# Minibinder mutations against 7,8-dihydroneopterin aldolase

The target is 7,8-dihydroneopterin aldolase from Actinomycetota.

Target sequence: MDEIRLRGLTVTGHHGVFEQEKREGQPFVIDATLGVDTREAARTDHLGDTVDYGALADELAEIVAGPSFDLIETLAERLAETALELAGVQWVEIVVHKPQAPIARQFADVAVKIRRERS

Starting binder: RRLERQEKGGRVYWFFRFGDTYIIFAYNREERTLYVLNRTTGEQERFEDVTEEEAEAIVEAIAEEAAQ

This is the structural model for those sequences.
């Protein structure tokens, strides 16, 4: 199955259990991979025959900038649910990165990766 | 090592670990606010209108108490 990949969508969000995180916010980075069949769009060369990943990027950004969740697992689930509502998307893989998480060690990133399929 | 200080994302953090106790402190210089999260219990506190020096003193006092 072919894939459409949206990588590095960076949005300020307020997710976390720490009140500092809820009040001040931090950058979150989203990767979304969509399982789709791209053959019809390629055959017709019509914009209307492909997944509207521009609209998807806007919707995902609104969720990340929206109401706070305590866990990035919860955020990832909500992003996946939204992506699966797009016509033609058979499955989605969401990665939520939280590079500025308040953790005692030096690190480049911490992330949650989930995969969800249309039932 | 019980108490570690780090600067990250434009903030000052202290991380306290001793036995089963894990406490995170975050100080916002612009807001002059110290946030405290006890990761072990889930309890949180906030100290407003404090200088960085005052915040550090609070951090040390909480860490010393938690170490007893």
């Amino acid at each position: 199955m072919d894939e459409i990949r949206l990588r590095g969508l960076t949005v300020t969000g307020h997710h976390g259990v720490f009140e500092q995180e809820k009040r001040e916010g931090q950058p979150f980075v989203i990767d979304a991979t969509l399982g789709v069949d791209t053959r019809e769009a390629a055959r017709t060369d019509h914009l209307g025959d492909t997944v509207d990943y521009g609209a998807l990027a806007d919707e995902l950004a609104e969720i990340v900038a929206g109401p706070s969740f305590d866990l990035i697992e919860t955020l990832a689930e909500r992003l996946a649910e939204t992506a699966l509502e797009l016509a033609g998307v058979q499955w989605v893989e969401i990665v939520v990165h939280k590079p500025q998480a308040p953790i005692a060690r030096q690190f480049a990133d911490v992330a949650v990766k989930i995969r969800r399929e249309r039932s | 090592r019980r108490l570690e200080r780090q600067e990250k994302g434009g903030r000052v953090y202290w991380f306290f670990r001793f036995g089963d106790t894990y406490i995170i402190f975050a100080y916002n210089r612009e807001e002059r606010t110290l946030y405290v999260l006890n990761r072990t219990t889930g309890e949180q506190e906030r100290f407003e209108d404090v200088t960085e020096e005052e915040a550090e003193a609070i951090v040390e006092a909480i860490a010393e108490e938690a170490a007893q």

Every structure and binding outcome here is predicted by modeling rather than measured.

## 1. Gly9Asn

Problem: Does Gly9Asn sacrifice predicted binding strength?

Solution: No, strength improves, making this variant the current lead. The binder's loop glycine only grazes target Gln100, whereas asparagine packs against it. That contact may outweigh binder Lys8's lost hydrogen bond to the target's Ala101 backbone.

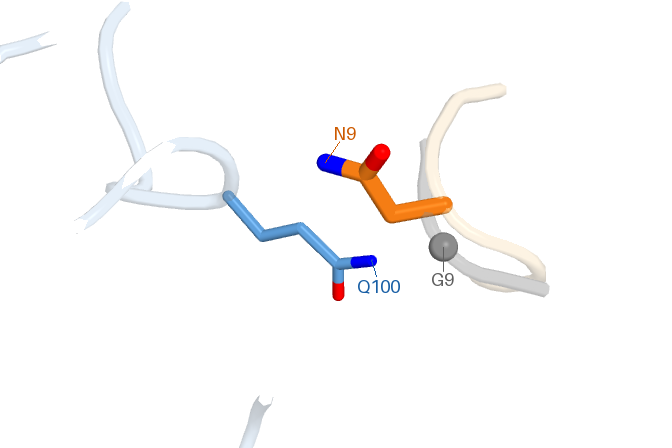
Gly9Asn beside target Gln100, with the old side chain gray, the new one orange and target residues blue. In every panel, a dashed line is a polar contact in that particular model; the text follows the consensus of the predictions, so the two can differ.

## 2. Arg11Ala/Glu31Gln

Problem: Does Arg11Ala/Glu31Gln weaken predicted binding?

Solution: Yes, so the lead stays. Alanine gives up arginine's salt bridge to target Glu24, packing on Gln20 and hydrogen bond to the Gly25 backbone. These losses probably outweigh both new hydrogen bonds elsewhere and Gln31's removal of a negative charge near Glu24.

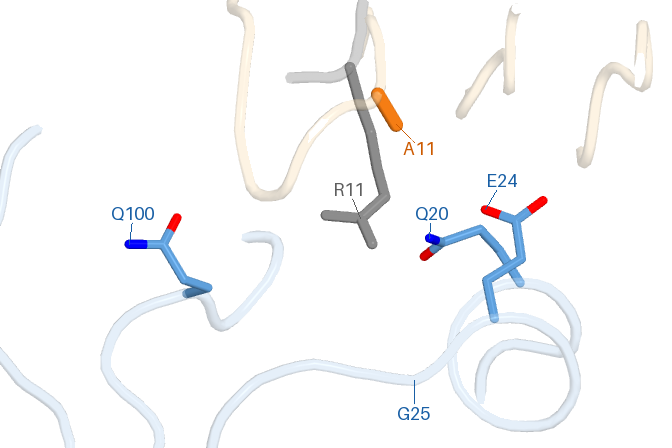
Arg11Ala with target Gln20, Glu24 and Gly25.

## 3. Lys8Leu

Problem: Does Lys8Leu compromise predicted binding relative to the current lead?

Solution: Yes, severely, and it is dropped. Lysine, on the binder's first strand, hydrogen-bonds to the target's Ile103 backbone. Leucine's side chain cannot, which may explain why no reliable binding mode emerges.

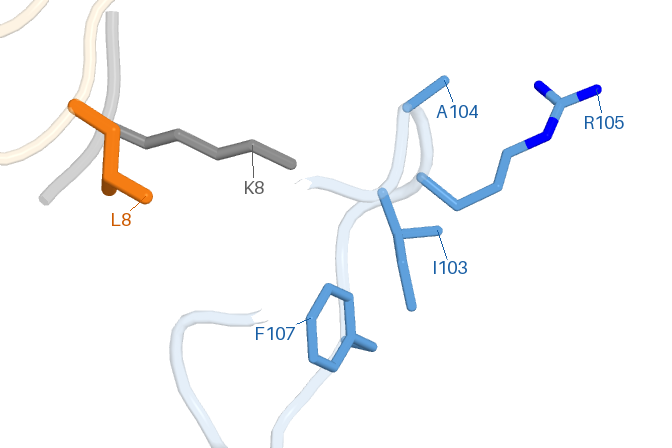
Lys8Leu overlaid on the earlier pose, near target Ile103 and Arg105.

## 4. Tyr22Arg/Leu37Met/Arg46Val

Problem: Does Tyr22Arg/Leu37Met/Arg46Val cost modeled binding strength?

Solution: No, strength improves, and this becomes the current lead. Flexible Met37 keeps leucine's contact with target Phe18 and adds Val17. Val46 packs against target Glu19 and Arg23, surrendering a salt bridge to the former but removing a like charge beside the latter. Arg22 makes no lasting contact. No mutation can be credited individually.

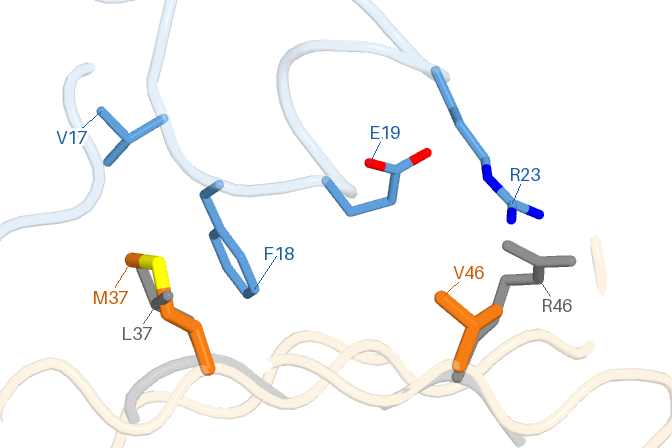
Arg46Val and Leu37Met with target Val17, Phe18, Glu19 and Arg23.

## 5. Phe15Tyr/Asn28Gln

Problem: Is Phe15Tyr/Asn28Gln predicted to weaken binding?

Solution: Yes, greatly, and the lead stands. In the lead, Phe15 lies against target Ile103 and Ala104, while Asn28 hydrogen-bonds to target Glu24. The variant cannot be placed confidently; either the added hydroxyl or the longer amide might spoil a close fit.

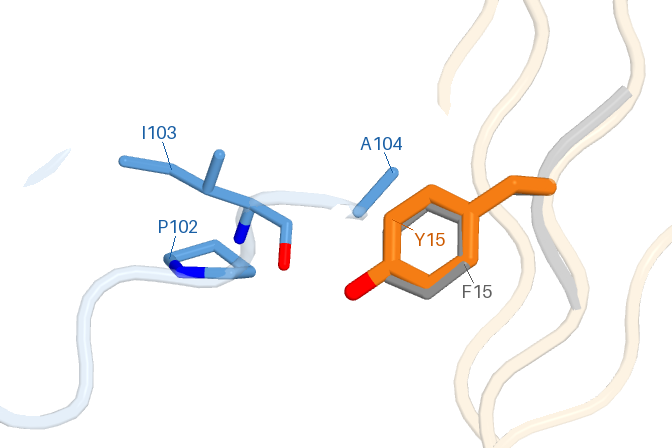
Phe15Tyr overlaid on the earlier pose, near target Pro102, Ile103 and Ala104.

## 6. Phe25Leu/Gln44Glu

Problem: Does Phe25Leu/Gln44Glu compromise computed binding?

Solution: Yes, badly, so neither mutation is kept. The lead's Gln44 hydrogen-bonds to the backbone of target Val17 and Glu19, while its Phe25 only brushes target Phe18. The variant's placement is uncertain. Glutamate lacks the amide's donor group and may repel Glu19, though Leu25 could also disturb the fold.

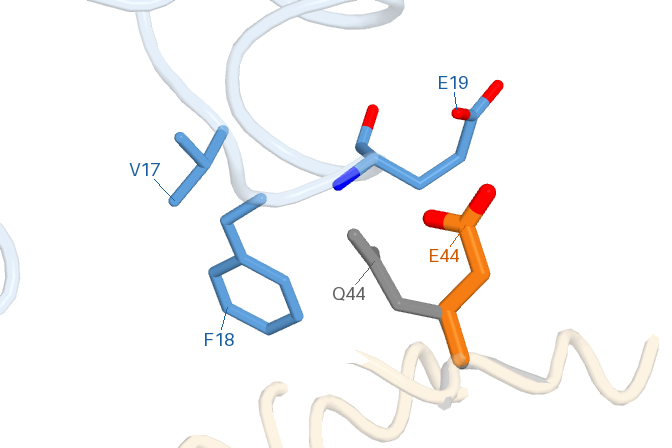
Gln44Glu overlaid on the earlier pose, near target Val17, Phe18 and Glu19.

## 7. Gln6Val/Lys8Trp

Problem: Does Gln6Val/Lys8Trp sacrifice predicted strength?

Solution: Yes, and the lead remains. The mutations remove hydrogen bonds to the backbone of target Ala104 and Ile103, respectively. Trp8 packs against target Ile103, Arg105 and Phe107, but this apparently cannot compensate.

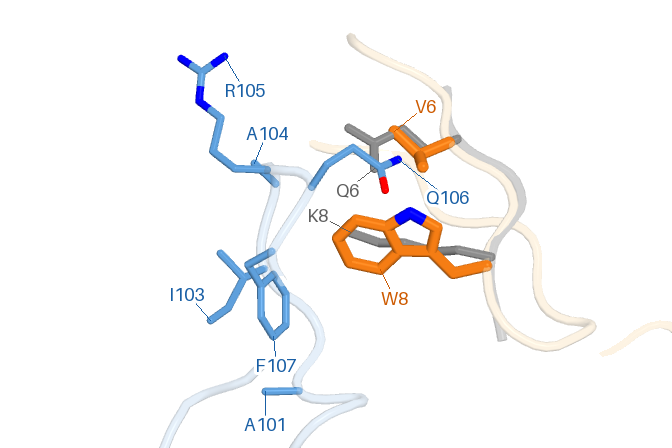
Lys8Trp and Gln6Val with target Ile103, Ala104, Arg105 and Phe107.

## 8. Val36Ala

Problem: Does Val36Ala weaken modeled binding?

Solution: No, binding looks unaffected, and the lead keeps valine. Both residues, on the binder's fourth strand, merely skim target Phe18, so there seems little to lose.

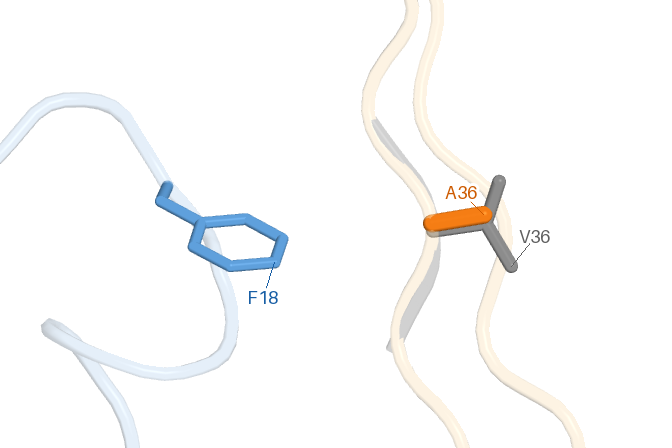
Val36Ala near target Phe18.

## 9. Tyr35Phe/Met37Tyr/Gln44Glu

Problem: Does Tyr35Phe/Met37Tyr/Gln44Glu compromise predicted binding relative to the current lead?

Solution: Yes, heavily, and it is discarded. Phe35 loses contact with target Glu24, while Tyr37 retains methionine's partners. Glu44 loses the hydrogen bond to target Val17 and packing on Phe18, and puts negative charge beside Glu19. Both Glu44 variants fare poorly, which casts suspicion on it without isolating it.

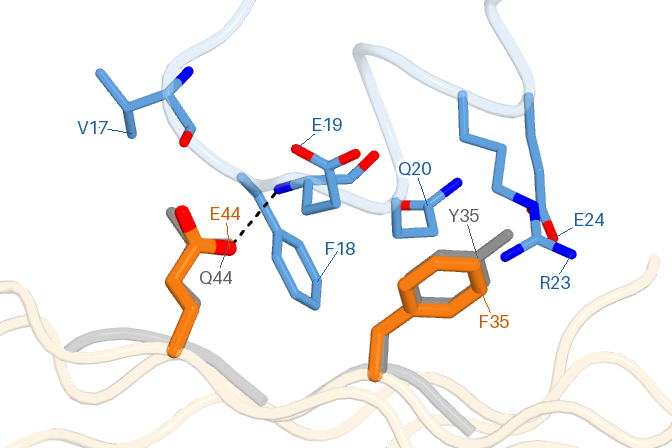
Tyr35Phe and Gln44Glu with target Val17, Phe18, Glu19 and Glu24.

## 10. Tyr35His

Problem: Does Tyr35His give up computed binding strength?

Solution: Yes, a great deal, so tyrosine stays. It spans target Phe18, Glu19, Gln20, Arg23 and Glu24. With histidine, the binder shifts and this position meets target Ala104 and Arg105 instead. The smaller, more polar ring probably cannot hold the original patch.

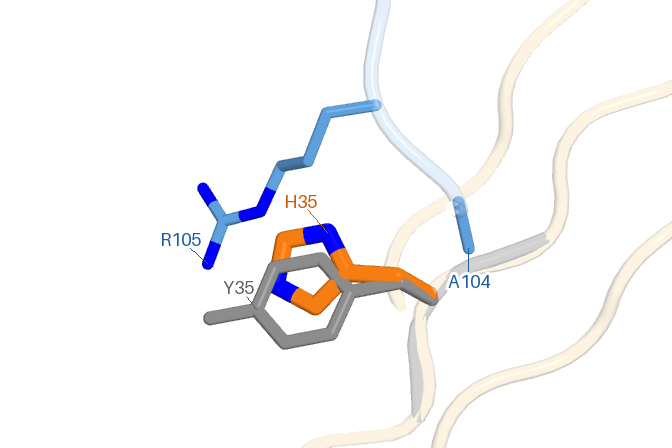
Tyr35His near target Ala104 and Arg105, with the old binder overlaid on the new pose.

## 11. Tyr13Leu

Problem: Does Tyr13Leu weaken predicted binding?

Solution: Yes, and the lead is unchanged. Tyrosine, on the binder's second strand, rests against target Pro102, while leucine finds no stable contact. Aromatic faces pack well against proline, which may be what leucine lacks.

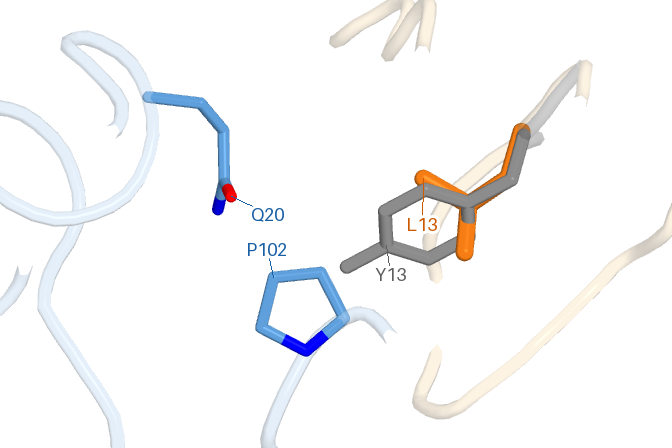
Tyr13Leu with target Gln20 and Pro102.

## 12. Glu4Ile/Lys8Arg/Val36Ala

Problem: Does Glu4Ile/Lys8Arg/Val36Ala compromise modeled binding?

Solution: No, it roughly matches the lead, which stays. Arg8 preserves the hydrogen bond to the target's Ile103 backbone, suggesting that another long, positive side chain can replace lysine. Binder positions 4 and 36 contribute little contact before or after.

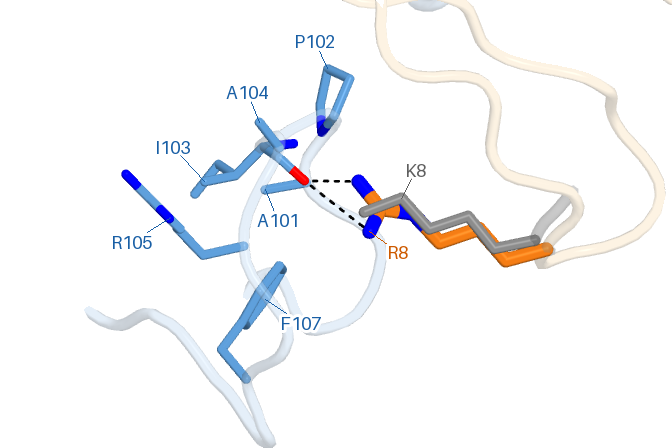
Lys8Arg with target Ile103 and Arg105.

## 13. Arg17Glu/Glu48Leu

Problem: Does Arg17Glu/Glu48Leu sacrifice predicted binding strength?

Solution: Yes, drastically, and it is set aside. Glu17 should relieve repulsion from target Arg105, but Leu48 cannot keep glutamate's salt bridge to target Arg23. Losing that bridge is a plausible cause, though without a dependable modeled complex neither mutation can be blamed.

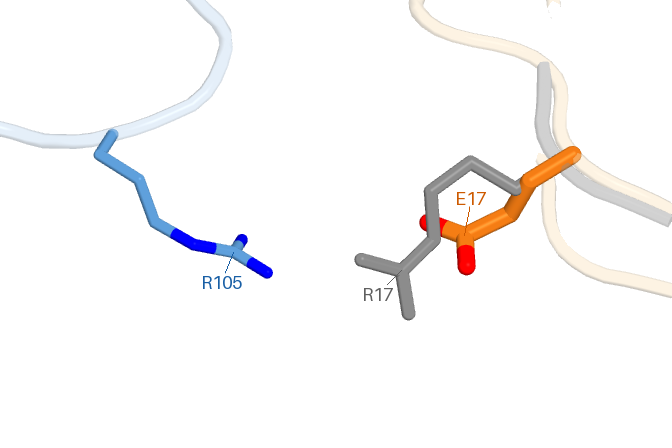
Arg17Glu overlaid on the earlier pose, near target Arg105.

## 14. Lys8Arg/Val46Thr/Glu48Asp

Problem: Is Lys8Arg/Val46Thr/Glu48Asp expected to weaken binding?

Solution: No, binding looks about the same, and the lead is retained. Asp48 maintains the salt bridge to target Arg23. Arg8 hydrogen-bonds to the backbone of target Ile103 and Arg105, perhaps offsetting Thr46's looser contact with target Glu19 and Arg23.

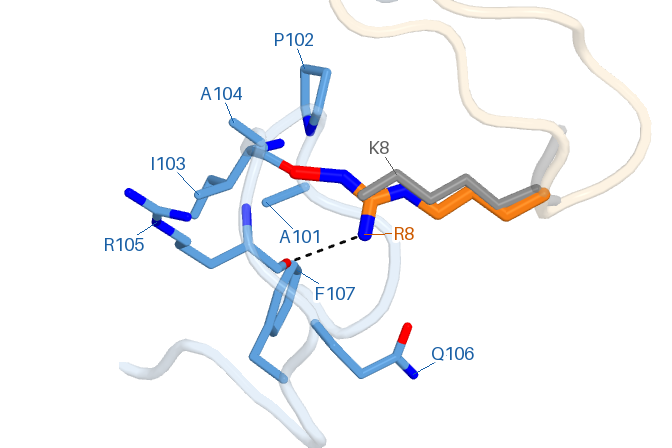
Lys8Arg with target Ile103, Arg105 and Phe107.

## 15. Phe15Gly/Ile24Gln/Phe25Asp

Problem: Does Phe15Gly/Ile24Gln/Phe25Asp compromise predicted binding relative to the current lead?

Solution: Yes, so it goes no further. Gly15 abandons packing on target Ile103 and Ala104. Gln24 still contacts target Phe18 but trades packing on Pro102 for a hydrogen bond to its backbone, and Asp25 remains marginal. The lost nonpolar surface may outweigh the new polar contacts.

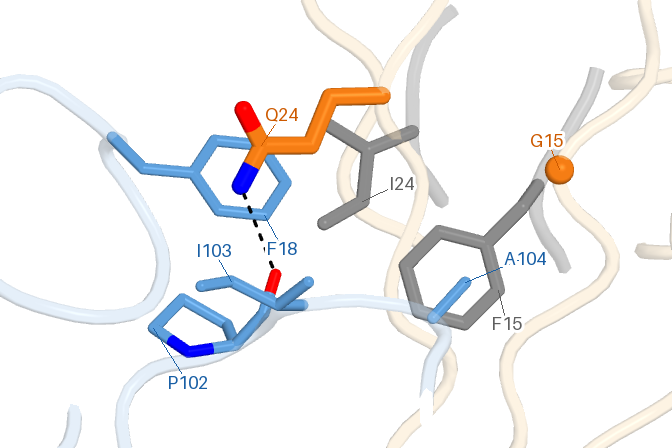
Ile24Gln and Phe15Gly with target Phe18, Pro102, Ile103 and Ala104.

## 16. Tyr13Trp/Glu31Ser

Problem: Does Tyr13Trp/Glu31Ser sacrifice modeled binding strength?

Solution: No, strength improves, and this becomes the current lead. Tryptophan's larger ring keeps target Pro102 and also reaches Phe18. Ser31, like glutamate, hardly meets target Glu24, while binder Tyr35 gains a hydrogen bond there. Trp13 is the likelier contributor, but is not tested alone.

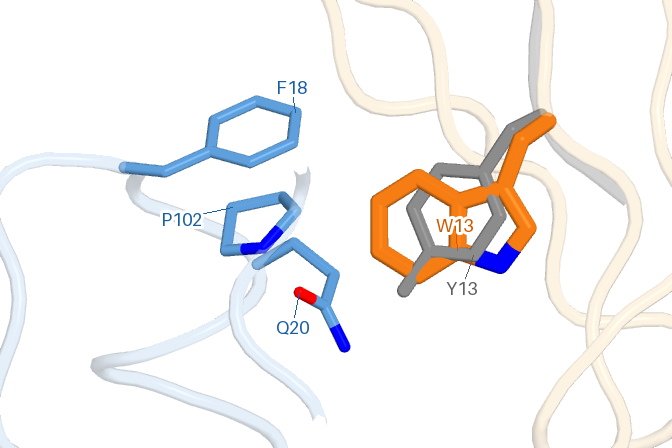
Tyr13Trp with target Phe18, Gln20 and Pro102.

## The final design

Variant 16 is the best overall, carrying Gly9Asn/Tyr13Trp/Tyr22Arg/Glu31Ser/Leu37Met/Arg46Val. It has a confidently modeled interface and is predicted to bind far better than the starting binder.

Final binder: RRLERQEKNGRVWWFFRFGDTRIIFAYNRESRTLYVMNRTTGEQEVFEDVTEEEAEAIVEAIAEEAAQ

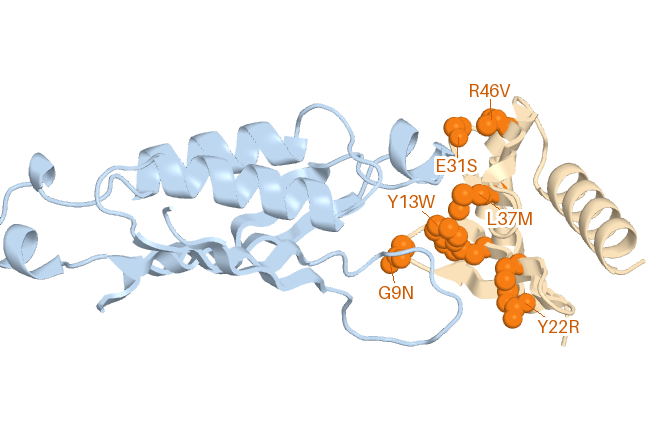
The final complex, with the target pale blue, the binder pale orange and side chains that differ from the start as orange spheres.

## What this target wants

The predictions favor aromatic and nonpolar cover for target Phe18 and the Pro102–Ala104 loop, supplied by binder Trp13, Phe15, Ile24 and Met37. Binder Tyr35 extends that cover from Phe18 onto the neighboring helix.

Around this core, they favor hydrogen bonds to the target's backbone from binder Gln6, Gln44 and lysine or arginine at 8, plus Asn9 against target Gln100. Target Glu24 suits binder Arg11 and Asn28, while target Arg23 suits an acid at binder position 48 and a small, uncharged residue at 46. Much of this rests on combined mutations.

The clearest binder substitutions to avoid are leucine at 8 or 13 and histidine at 35, each predicted to weaken binding on its own. Glutamate at 44 and loss of the acid at 48 are also suspect.